The starting design is a nanobody modelled against a carrier domain-containing protein from Gammaproteobacteria.

Target: MKYLKLVLYSVLAITYSNFVWANSCDAVDDKVLDAMAKTLDVRVDEIAIDKTFYAQNFDTDVLDLITVVVDIEEAIGVELKDEDVVDPVVYFDEEEFKPKIKNKVTVREFQEIVHKACANSLH

Starting nanobody: QVQLVESGGGLVQAGDSLRLACAASGITSSIQAMGWFRQAPGKEREYIARISWDNGRTYYADSVKGRYTISRDNAKNTAYLQMNSLKPEDTANYYCAARKRRGRNRDPEYFDYWGQGTQVTVSS

Folding the sequences together gives this model.
């Protein structure tokens, strides 16, 4: 009984730890959508993940992106590096002399970028 | 480099309105956002509102939401703070601030440039 009780506690701890760990980075996709919906003042169901930010008329600027990233960090409990989450999706437009979000980045691609950045932050 | 000059402060009565203006000069093409802060005597500086320069998206602190409106005139490089239904608790020195586009700080409430402030006093 003592041995079986220790095994049950270990399984529960491992399962709980794996569940919490998976929710930290596996739940990123939903937390990205929640943060986007909050900053852009839209409902989550209005966000099409296979479309770019521009194709959905979100009128998203780089400050909106930074705000979304900060909200994601708070939701997942880790800090994300700018080179992992901002630099891949932002370029400097020399004609308008300002930073802009890349035209071709879809919401799904942004979710993938954040997920990779989350995984990098844990290792 | 950006210079900021606030105007429109003064003494008013509770329930009155005031409109503050913040005129930016210098390298104004570098402005990403403008914001307003306030500081009452003996208190820490409080973030009030922000407006994004390119898309006009606004953010408000809960303490002023519904009573204050931030707006911008990009052609005049000027931000405005319309303050309605003023209360004695709104008495403070009000600071304009500007955030530059290539700043290193990821805090959305971080600002690079600051004005000198304009006093708003609301009497009972």
């Amino acid at each position: 009984m003592k041995y079986l009780k220790l095994v049950l506690y270990s399984v529960l701890a491992i399962t709980y730890s794996n569940f919490v760990w998976a929710n930290s980075c596996d739940a990123v996709d939903d937390k990205v959508l929640d943060a986007m919906a909050k900053t852009l003042d839209v409902r989550v169901d209005e966000i099409a993940i296979d479309k770019t930010f521009y194709a959905q008329n979100f009128d998203t600027d780089v400050l909106d992106l930074i705000t979304v990233v900060v909200d994601i960090e708070e939701a997942i409990g880790v800090e994300l590096k700018d080179e992992d989450v901002v630099d891949p999706v932002v370029y400097f437009d020399e004609e308008e002399f300002k930073p802009k979000i890349k035209n071709k980045v879809t919401v799904r691609e942004f979710q993938e970028i954040v997920h990779k950045a989350c995984a990098n932050s844990l290792h | 480099q950006v210079q900021l000059v606030e105007s429109g402060g003064g003494l008013v009565q509770a329930g009155d309105s005031l409109r503050l203006a913040c005129a930016a000069s210098g390298i104004t093409s570098s402005i990403q956002a403008m914001g307003w802060f306030r500081q009452a005597p003996g208190k820490e500086r409080e973030y009030i509102a922000r407006i994004s320069w390119d898309n006009g998206r606004t953010y408000y602190a809960d303490s002023v939401k519904g009573r204050y409106t931030i707006s911008r005139d990009n052609a005049k490089n000027t931000a405005y703070l319309q303050m309605n239904s003023l209360k004695p608790e709104d008495t403070a020195n009000y600071y304009c601030a500007a955030r530059k586009r290539r700043g290193r700080n990821r805090d959305p409430e971080y600002f690079d440039y600051w004005g000198q402030g304009t006093q708003v006093t609301v009497s009972s």

Residues are numbered sequentially along each chain, not by an antibody scheme. Nothing here is measured in a lab: structures and outcomes alike are computed predictions.

The binder's CDR2 loop sits against an acidic stretch where a target loop runs into a helix. Its Asn55 and Arg57 both bond to target Asp64 and the backbone of Asp59, while its Asp54 pairs with target Lys98. The binder's Gln32 (CDR1) and Arg99 (CDR3) rest on target Leu63. Further along CDR3, Arg106 forms salt bridges with target Glu73 and Asp82, and Pro108 lies against target Val70.

## Round 1: Arg57→Tyr

With Arg57→Tyr, the predicted interface is far less stable, and no reliable pose emerges. Arginine lies against target Leu40, bonds to the backbone of Phe58 and Asp59, and pairs with Asp64. A neutral ring probably cannot replace that combination of reach, charge and hydrogen bonding.

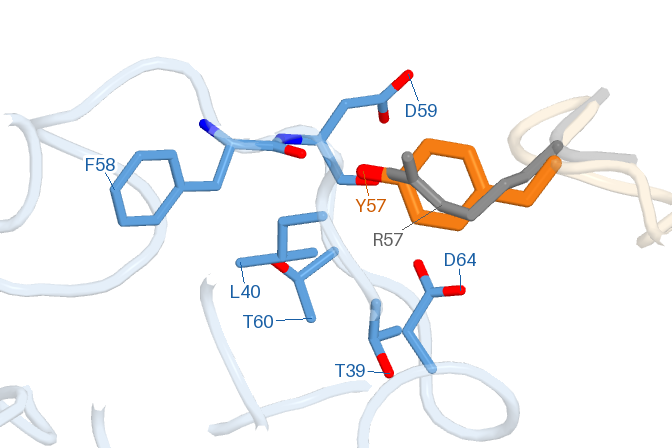
Arg57→Tyr overlaid on the earlier pose near target Leu40, Asp59 and Asp64, with the old side chain gray, the new one orange and target residues blue. Only one of the repeated predictions is pictured each time, with dashes for its possible hydrogen bonds; only those that persist from model to model count as bonds in the text.

## Round 2: Asp54→Tyr and Asn55→Lys

Once Asp54→Tyr and Asn55→Lys are made, the binder is expected to grip far more loosely, with no dependable placement. These CDR2 swaps remove the acid paired with target Lys98 and the amide bonded to Asp59 and Asp64. Either loss could be responsible.

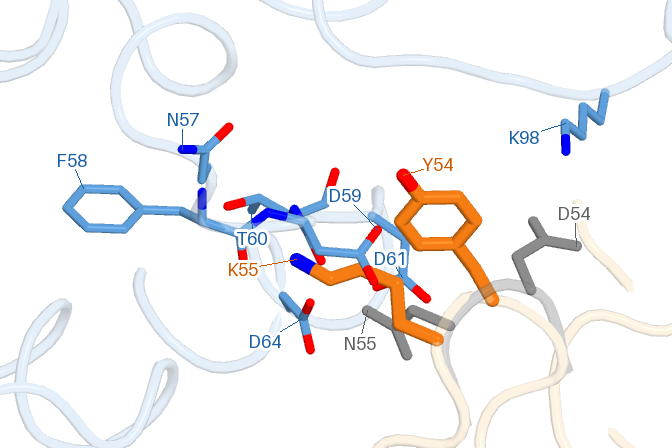
Asp54→Tyr and Asn55→Lys overlaid on the earlier pose near target Asp59, Asp61, Asp64 and Lys98.

## Round 3: Ser52→Asn and Asn55→Ser

Ser52→Asn with Asn55→Ser gives a better predicted fit, and both enter the working design. In CDR2, Ser52 only grazes the target, whereas Asn52 meets its Leu63 and hydrogen-bonds to Asp64. Ser55 gives up the bond to target Asp59 but bonds to both Asp61 and Asp64. Short hydrogen-bond donors seem to suit these acids, though the two swaps cannot be credited separately.

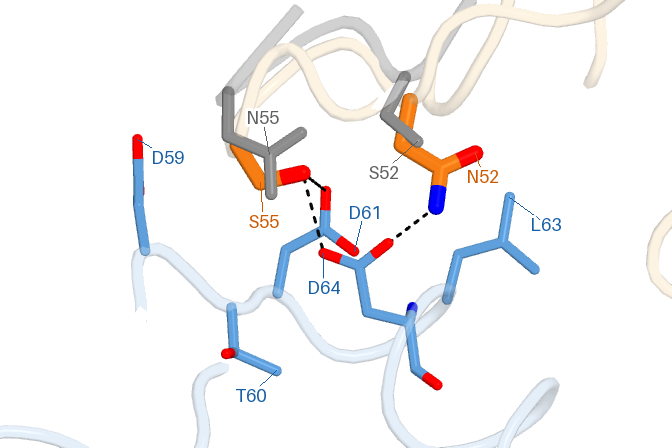
Ser52→Asn and Asn55→Ser beside target Asp61, Leu63 and Asp64.

## Round 4: Asp54→Tyr and Arg102→Asp

After Asp54→Tyr and Arg102→Asp, the modelled interface is much less stable. Tyr54 still touches target Lys98 but cannot form the salt bridge. In CDR3, Arg102 rests on target Phe92, while Asp102 finds no lasting partner. Both losses may contribute.

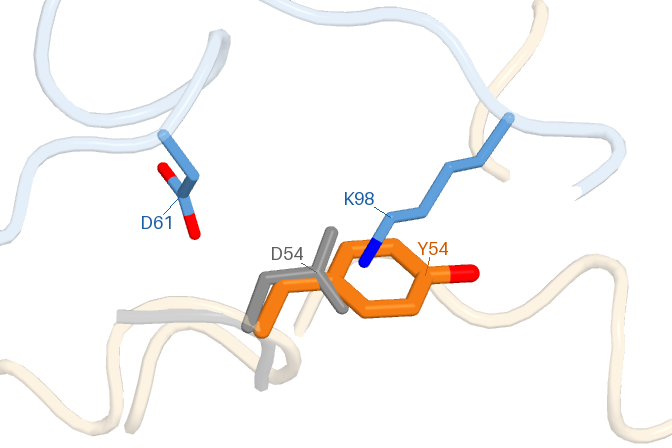
Asp54→Tyr beside target Asp61 and Lys98.

## Round 5: Asn52→Tyr and Arg106→Tyr

With Asn52→Tyr and Arg106→Tyr, the predicted grip is far looser and the pose becomes uncertain. Asn52's bond to target Asp64 is at stake, as are Arg106's salt bridges to Glu73 and Asp82. Bulk at the first site or lost charge at the second could explain the result.

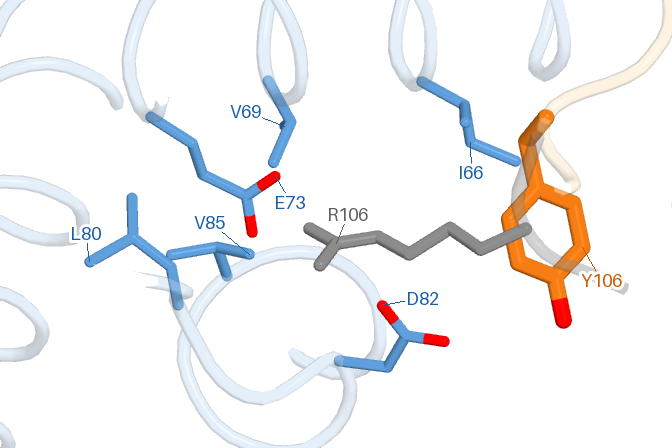
Arg106→Tyr beside target Glu73, Leu80 and Asp82.

## Round 6: Arg57→Ala

Arg57→Ala leaves a much poorer predicted fit, without a credible pose. Alanine is too short to replace arginine's contacts with target Leu40, Asp59 and Asp64. Since small and large replacements both fare badly, arginine's own chemistry probably matters more than simple crowding.

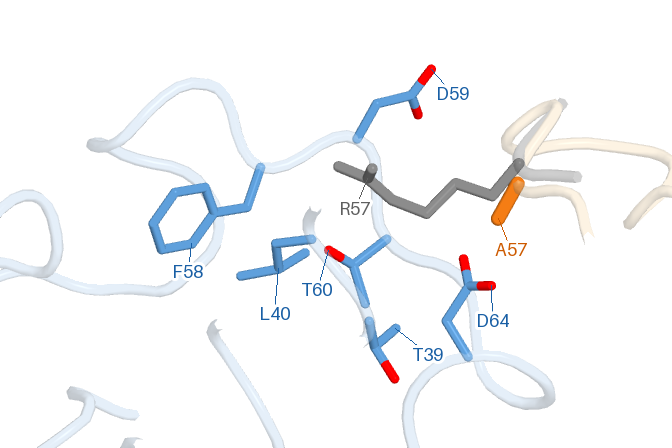
Arg57→Ala overlaid on the earlier pose near target Leu40, Asp59 and Asp64.

## Round 7: Tyr59→Phe and Arg102→Tyr

Tyr59→Phe with Arg102→Tyr yields a more stable predicted interface, and both are carried forward. In CDR2, Phe59 stays against target Thr67 but lacks the hydroxyl that bonds to Asp64. Tyr102 keeps the contact with target Phe92 and adds a hydrogen bond to the backbone of Phe97. An aromatic ring with a polar tip plausibly suits that spot, although neither swap is tested alone.

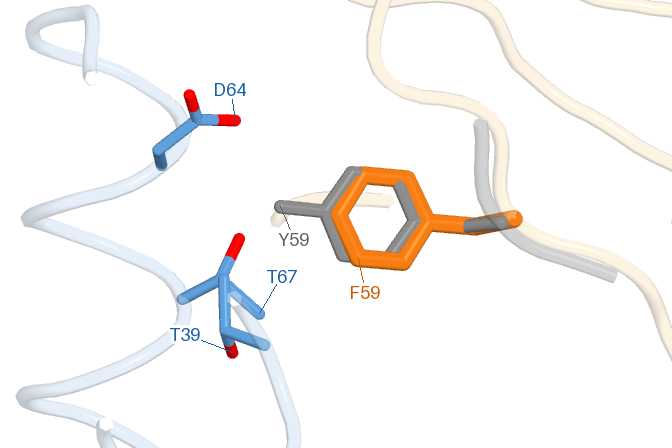
Tyr59→Phe beside target Thr39, Asp64 and Thr67.

## Round 8: Asp54→Pro and Tyr102→Ile

Once Asp54→Pro and Tyr102→Ile are made, the binder is expected to hold much more loosely. Pro54 touches target Asp61 but loses Lys98. Ile102 meets target Val62 in place of Phe92 and Phe97, and binder Arg101 also leaves Lys98. The hold on this side of the site appears to unravel.

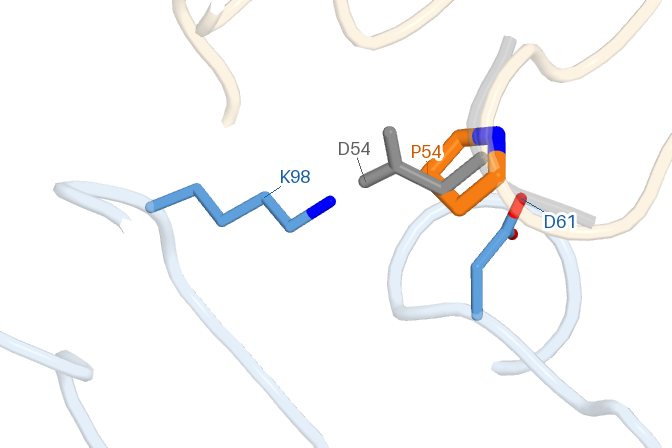
Asp54→Pro beside target Asp61 and Lys98.

## Round 9: Ser55→Asn

Ser55→Asn gives about the same predicted fit, so the working design keeps serine. Asparagine retains the bond to target Asp64 and trades those to Asp61 for one to the backbone of Asp59, while binder Asn52 picks up Asp61. This tie hints that Asn52 drives the gain in round 3, though the design has changed since then.

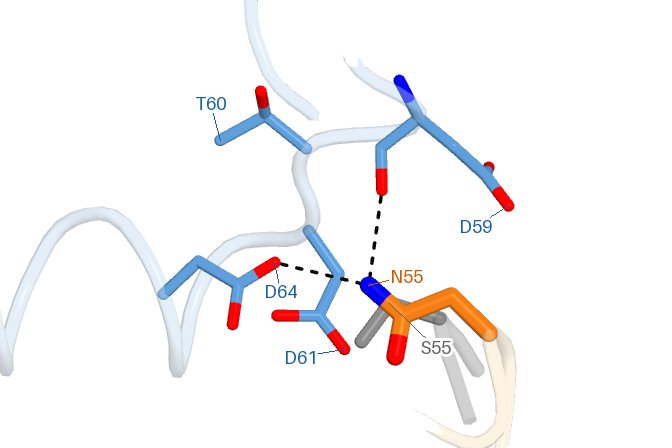
Ser55→Asn beside target Asp59, Asp61 and Asp64.

## Round 10: Arg57→Ile and Tyr102→Pro

After Arg57→Ile and Tyr102→Pro, the computed interface is far less stable, with no trustworthy pose. Isoleucine cannot pair with target Asp64, and proline has no hydroxyl to offer the backbone of Phe97. Given the earlier single swaps, losing Arg57 may be enough to account for this.

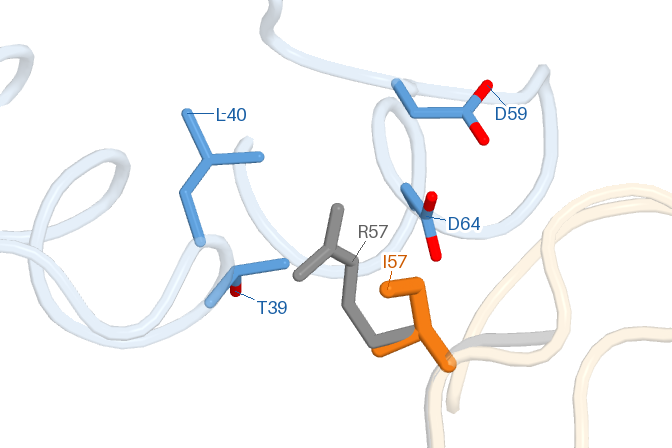
Arg57→Ile overlaid on the earlier pose near target Thr39, Leu40, Asp59 and Asp64.

## Round 11: Arg99→Leu and Arg101→Phe

With Arg99→Leu and Arg101→Phe in CDR3, the predicted grip is looser. Leu99 rests on target Leu63 just as arginine does. Phe101 removes a positive charge near target Lys98, but loses that contact and only brushes Phe97. CDR1 gains contacts from target Phe97 to Pro99, so the contacts do not clearly explain the decline.

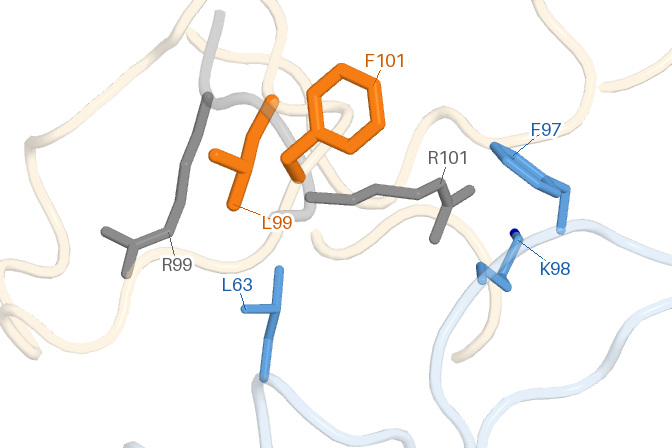
Arg99→Leu and Arg101→Phe beside target Leu63, Phe97 and Lys98.

## Round 12: Ser55→Gln

Ser55→Gln makes the predicted fit far worse. Glutamine touches target Asp59 and Asp61 but loses serine's hydrogen bonds to Asp61 and Asp64. Asparagine has the same amide and is tolerated, so one extra carbon probably carries the group past its partners.

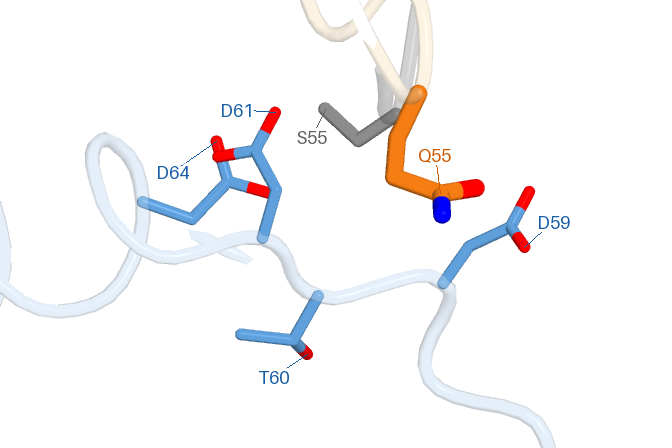
Ser55→Gln beside target Asp59, Asp61 and Asp64.

## Round 13: Asn52→Tyr and Pro108→Ile

Asn52→Tyr with Pro108→Ile leaves the modelled interface much less stable and the binder without a clear placement. Tyrosine may crowd the space by target Leu63 and Asp64. Replacing Pro108, which lies on target Thr67 and Val70, could also reshape CDR3.

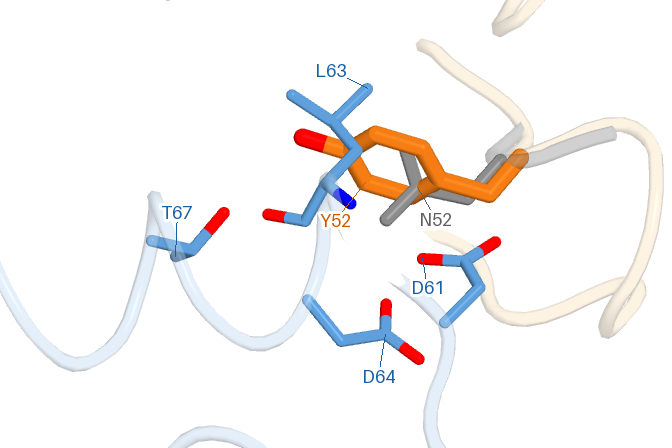
Asn52→Tyr overlaid on the earlier pose near target Asp61, Leu63, Asp64 and Thr67.

## Round 14: Asn52→Trp

Once Asn52→Trp is made, the expected grip is far weaker, and no convincing pose remains. This swap isolates position 52. The large ring probably cannot fit where asparagine nestles against target Leu63 and bonds to Asp64.

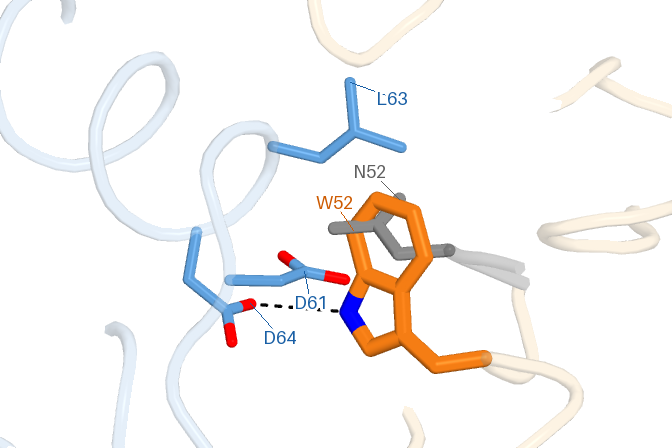
Asn52→Trp beside target Asp61, Leu63 and Asp64.

## Round 15: Asn52→Lys

Asn52→Lys gives a much worse predicted fit, again with an unresolved pose. A positive charge might seem a natural partner for target Asp61 and Asp64, but lysine is considerably longer than asparagine. Size appears to outweigh charge here.

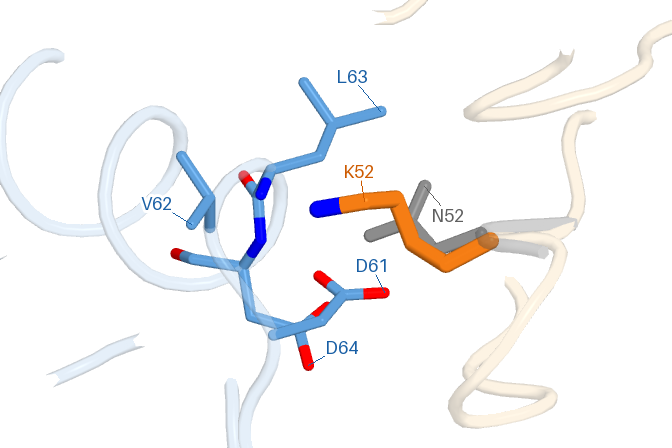
Asn52→Lys overlaid on the earlier pose near target Asp61, Leu63 and Asp64.

## Round 16: Lys100→Asn

After Lys100→Asn, the predicted interface is more stable, and the swap joins the working design. Neither side chain at this CDR3 position keeps steady contact with the target, although binder Asp54 gains a backbone hydrogen bond to target Asp61. The effect may be indirect, through loop shape or charge, but the contacts do not establish a cause.

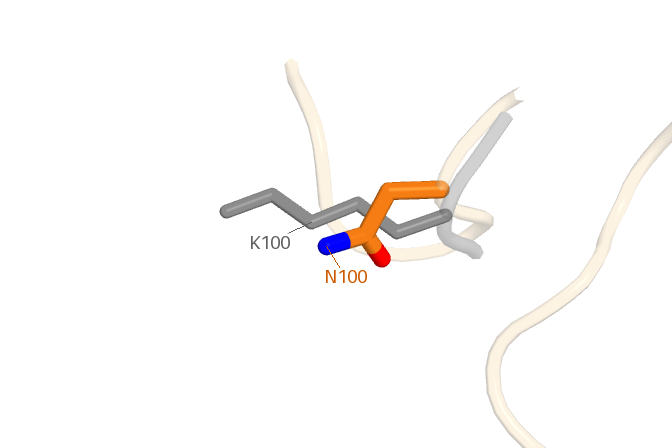
Lys100→Asn, with no target residue close enough to be drawn.

## Round 17: Asp54→Val and Ser55→Ala

With Asp54→Val and Ser55→Ala, the binder is predicted to grip far more loosely and has no secure pose. The swaps remove the charge that pairs with target Lys98 and the hydroxyl that bonds to Asp61 and Asp64. Nonpolar side chains probably leave these charged groups poorly satisfied.

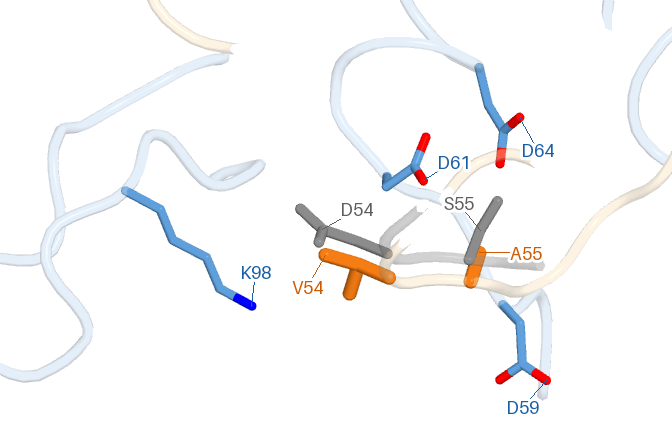
Asp54→Val and Ser55→Ala beside target Asp59, Asp61, Asp64 and Lys98.

## Round 18: Asn52→Glu and Arg57→Ser

Asn52→Glu with Arg57→Ser produces a far poorer predicted fit, with no reliable placement. Both original residues bond to target Asp64. Glutamate likely brings repulsion, while serine cannot supply arginine's salt bridge, and either could be enough.

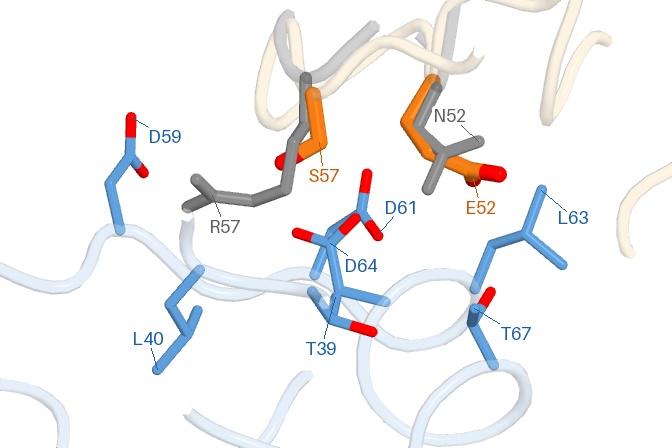
Asn52→Glu and Arg57→Ser overlaid on the earlier pose near target Leu40, Asp61, Leu63 and Asp64.

## What the predictions favor

The best design is the one from round 16, carrying Ser52→Asn, Asn55→Ser, Tyr59→Phe, Lys100→Asn and Arg102→Tyr. Its predicted interface is far better than the starting one, though it is modelled with only moderate confidence.

Final nanobody: QVQLVESGGGLVQAGDSLRLACAASGITSSIQAMGWFRQAPGKEREYIARINWDSGRTFYADSVKGRYTISRDNAKNTAYLQMNSLKPEDTANYYCAARNRYGRNRDPEYFDYWGQGTQVTVSS

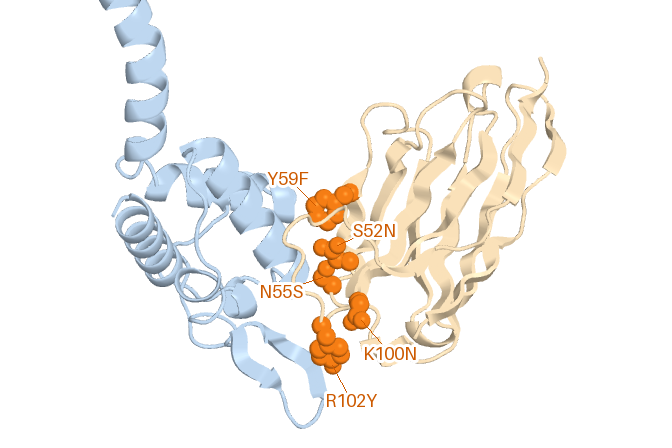
The whole final complex, with the target pale blue, the binder pale orange and the side chains that differ from the start as orange spheres.

Above all, the predictions favor a CDR2 that fits closely around target Asp61 and Asp64. That means a compact hydrogen-bond donor at binder position 52, preferably asparagine, serine or asparagine at 55, and arginine at 57. Asp54 opposite target Lys98 also looks worth keeping, although it is only ever changed alongside another residue.

Around this core, the favored binder has Phe59 against target Thr39 and Thr67, Tyr102 bonded to the target backbone at Phe97, and asparagine rather than lysine at 100. It retains Arg99 on target Leu63, Arg101 by Lys98, Arg106 between Glu73 and Asp82, and Pro108 on Thr67 and Val70. Of these, only position 100 is tested alone.

The predictions argue against long or bulky side chains at binder positions 52 and 55, even positively charged ones, against replacing Arg57, and against making the polar CDR2 turn hydrophobic.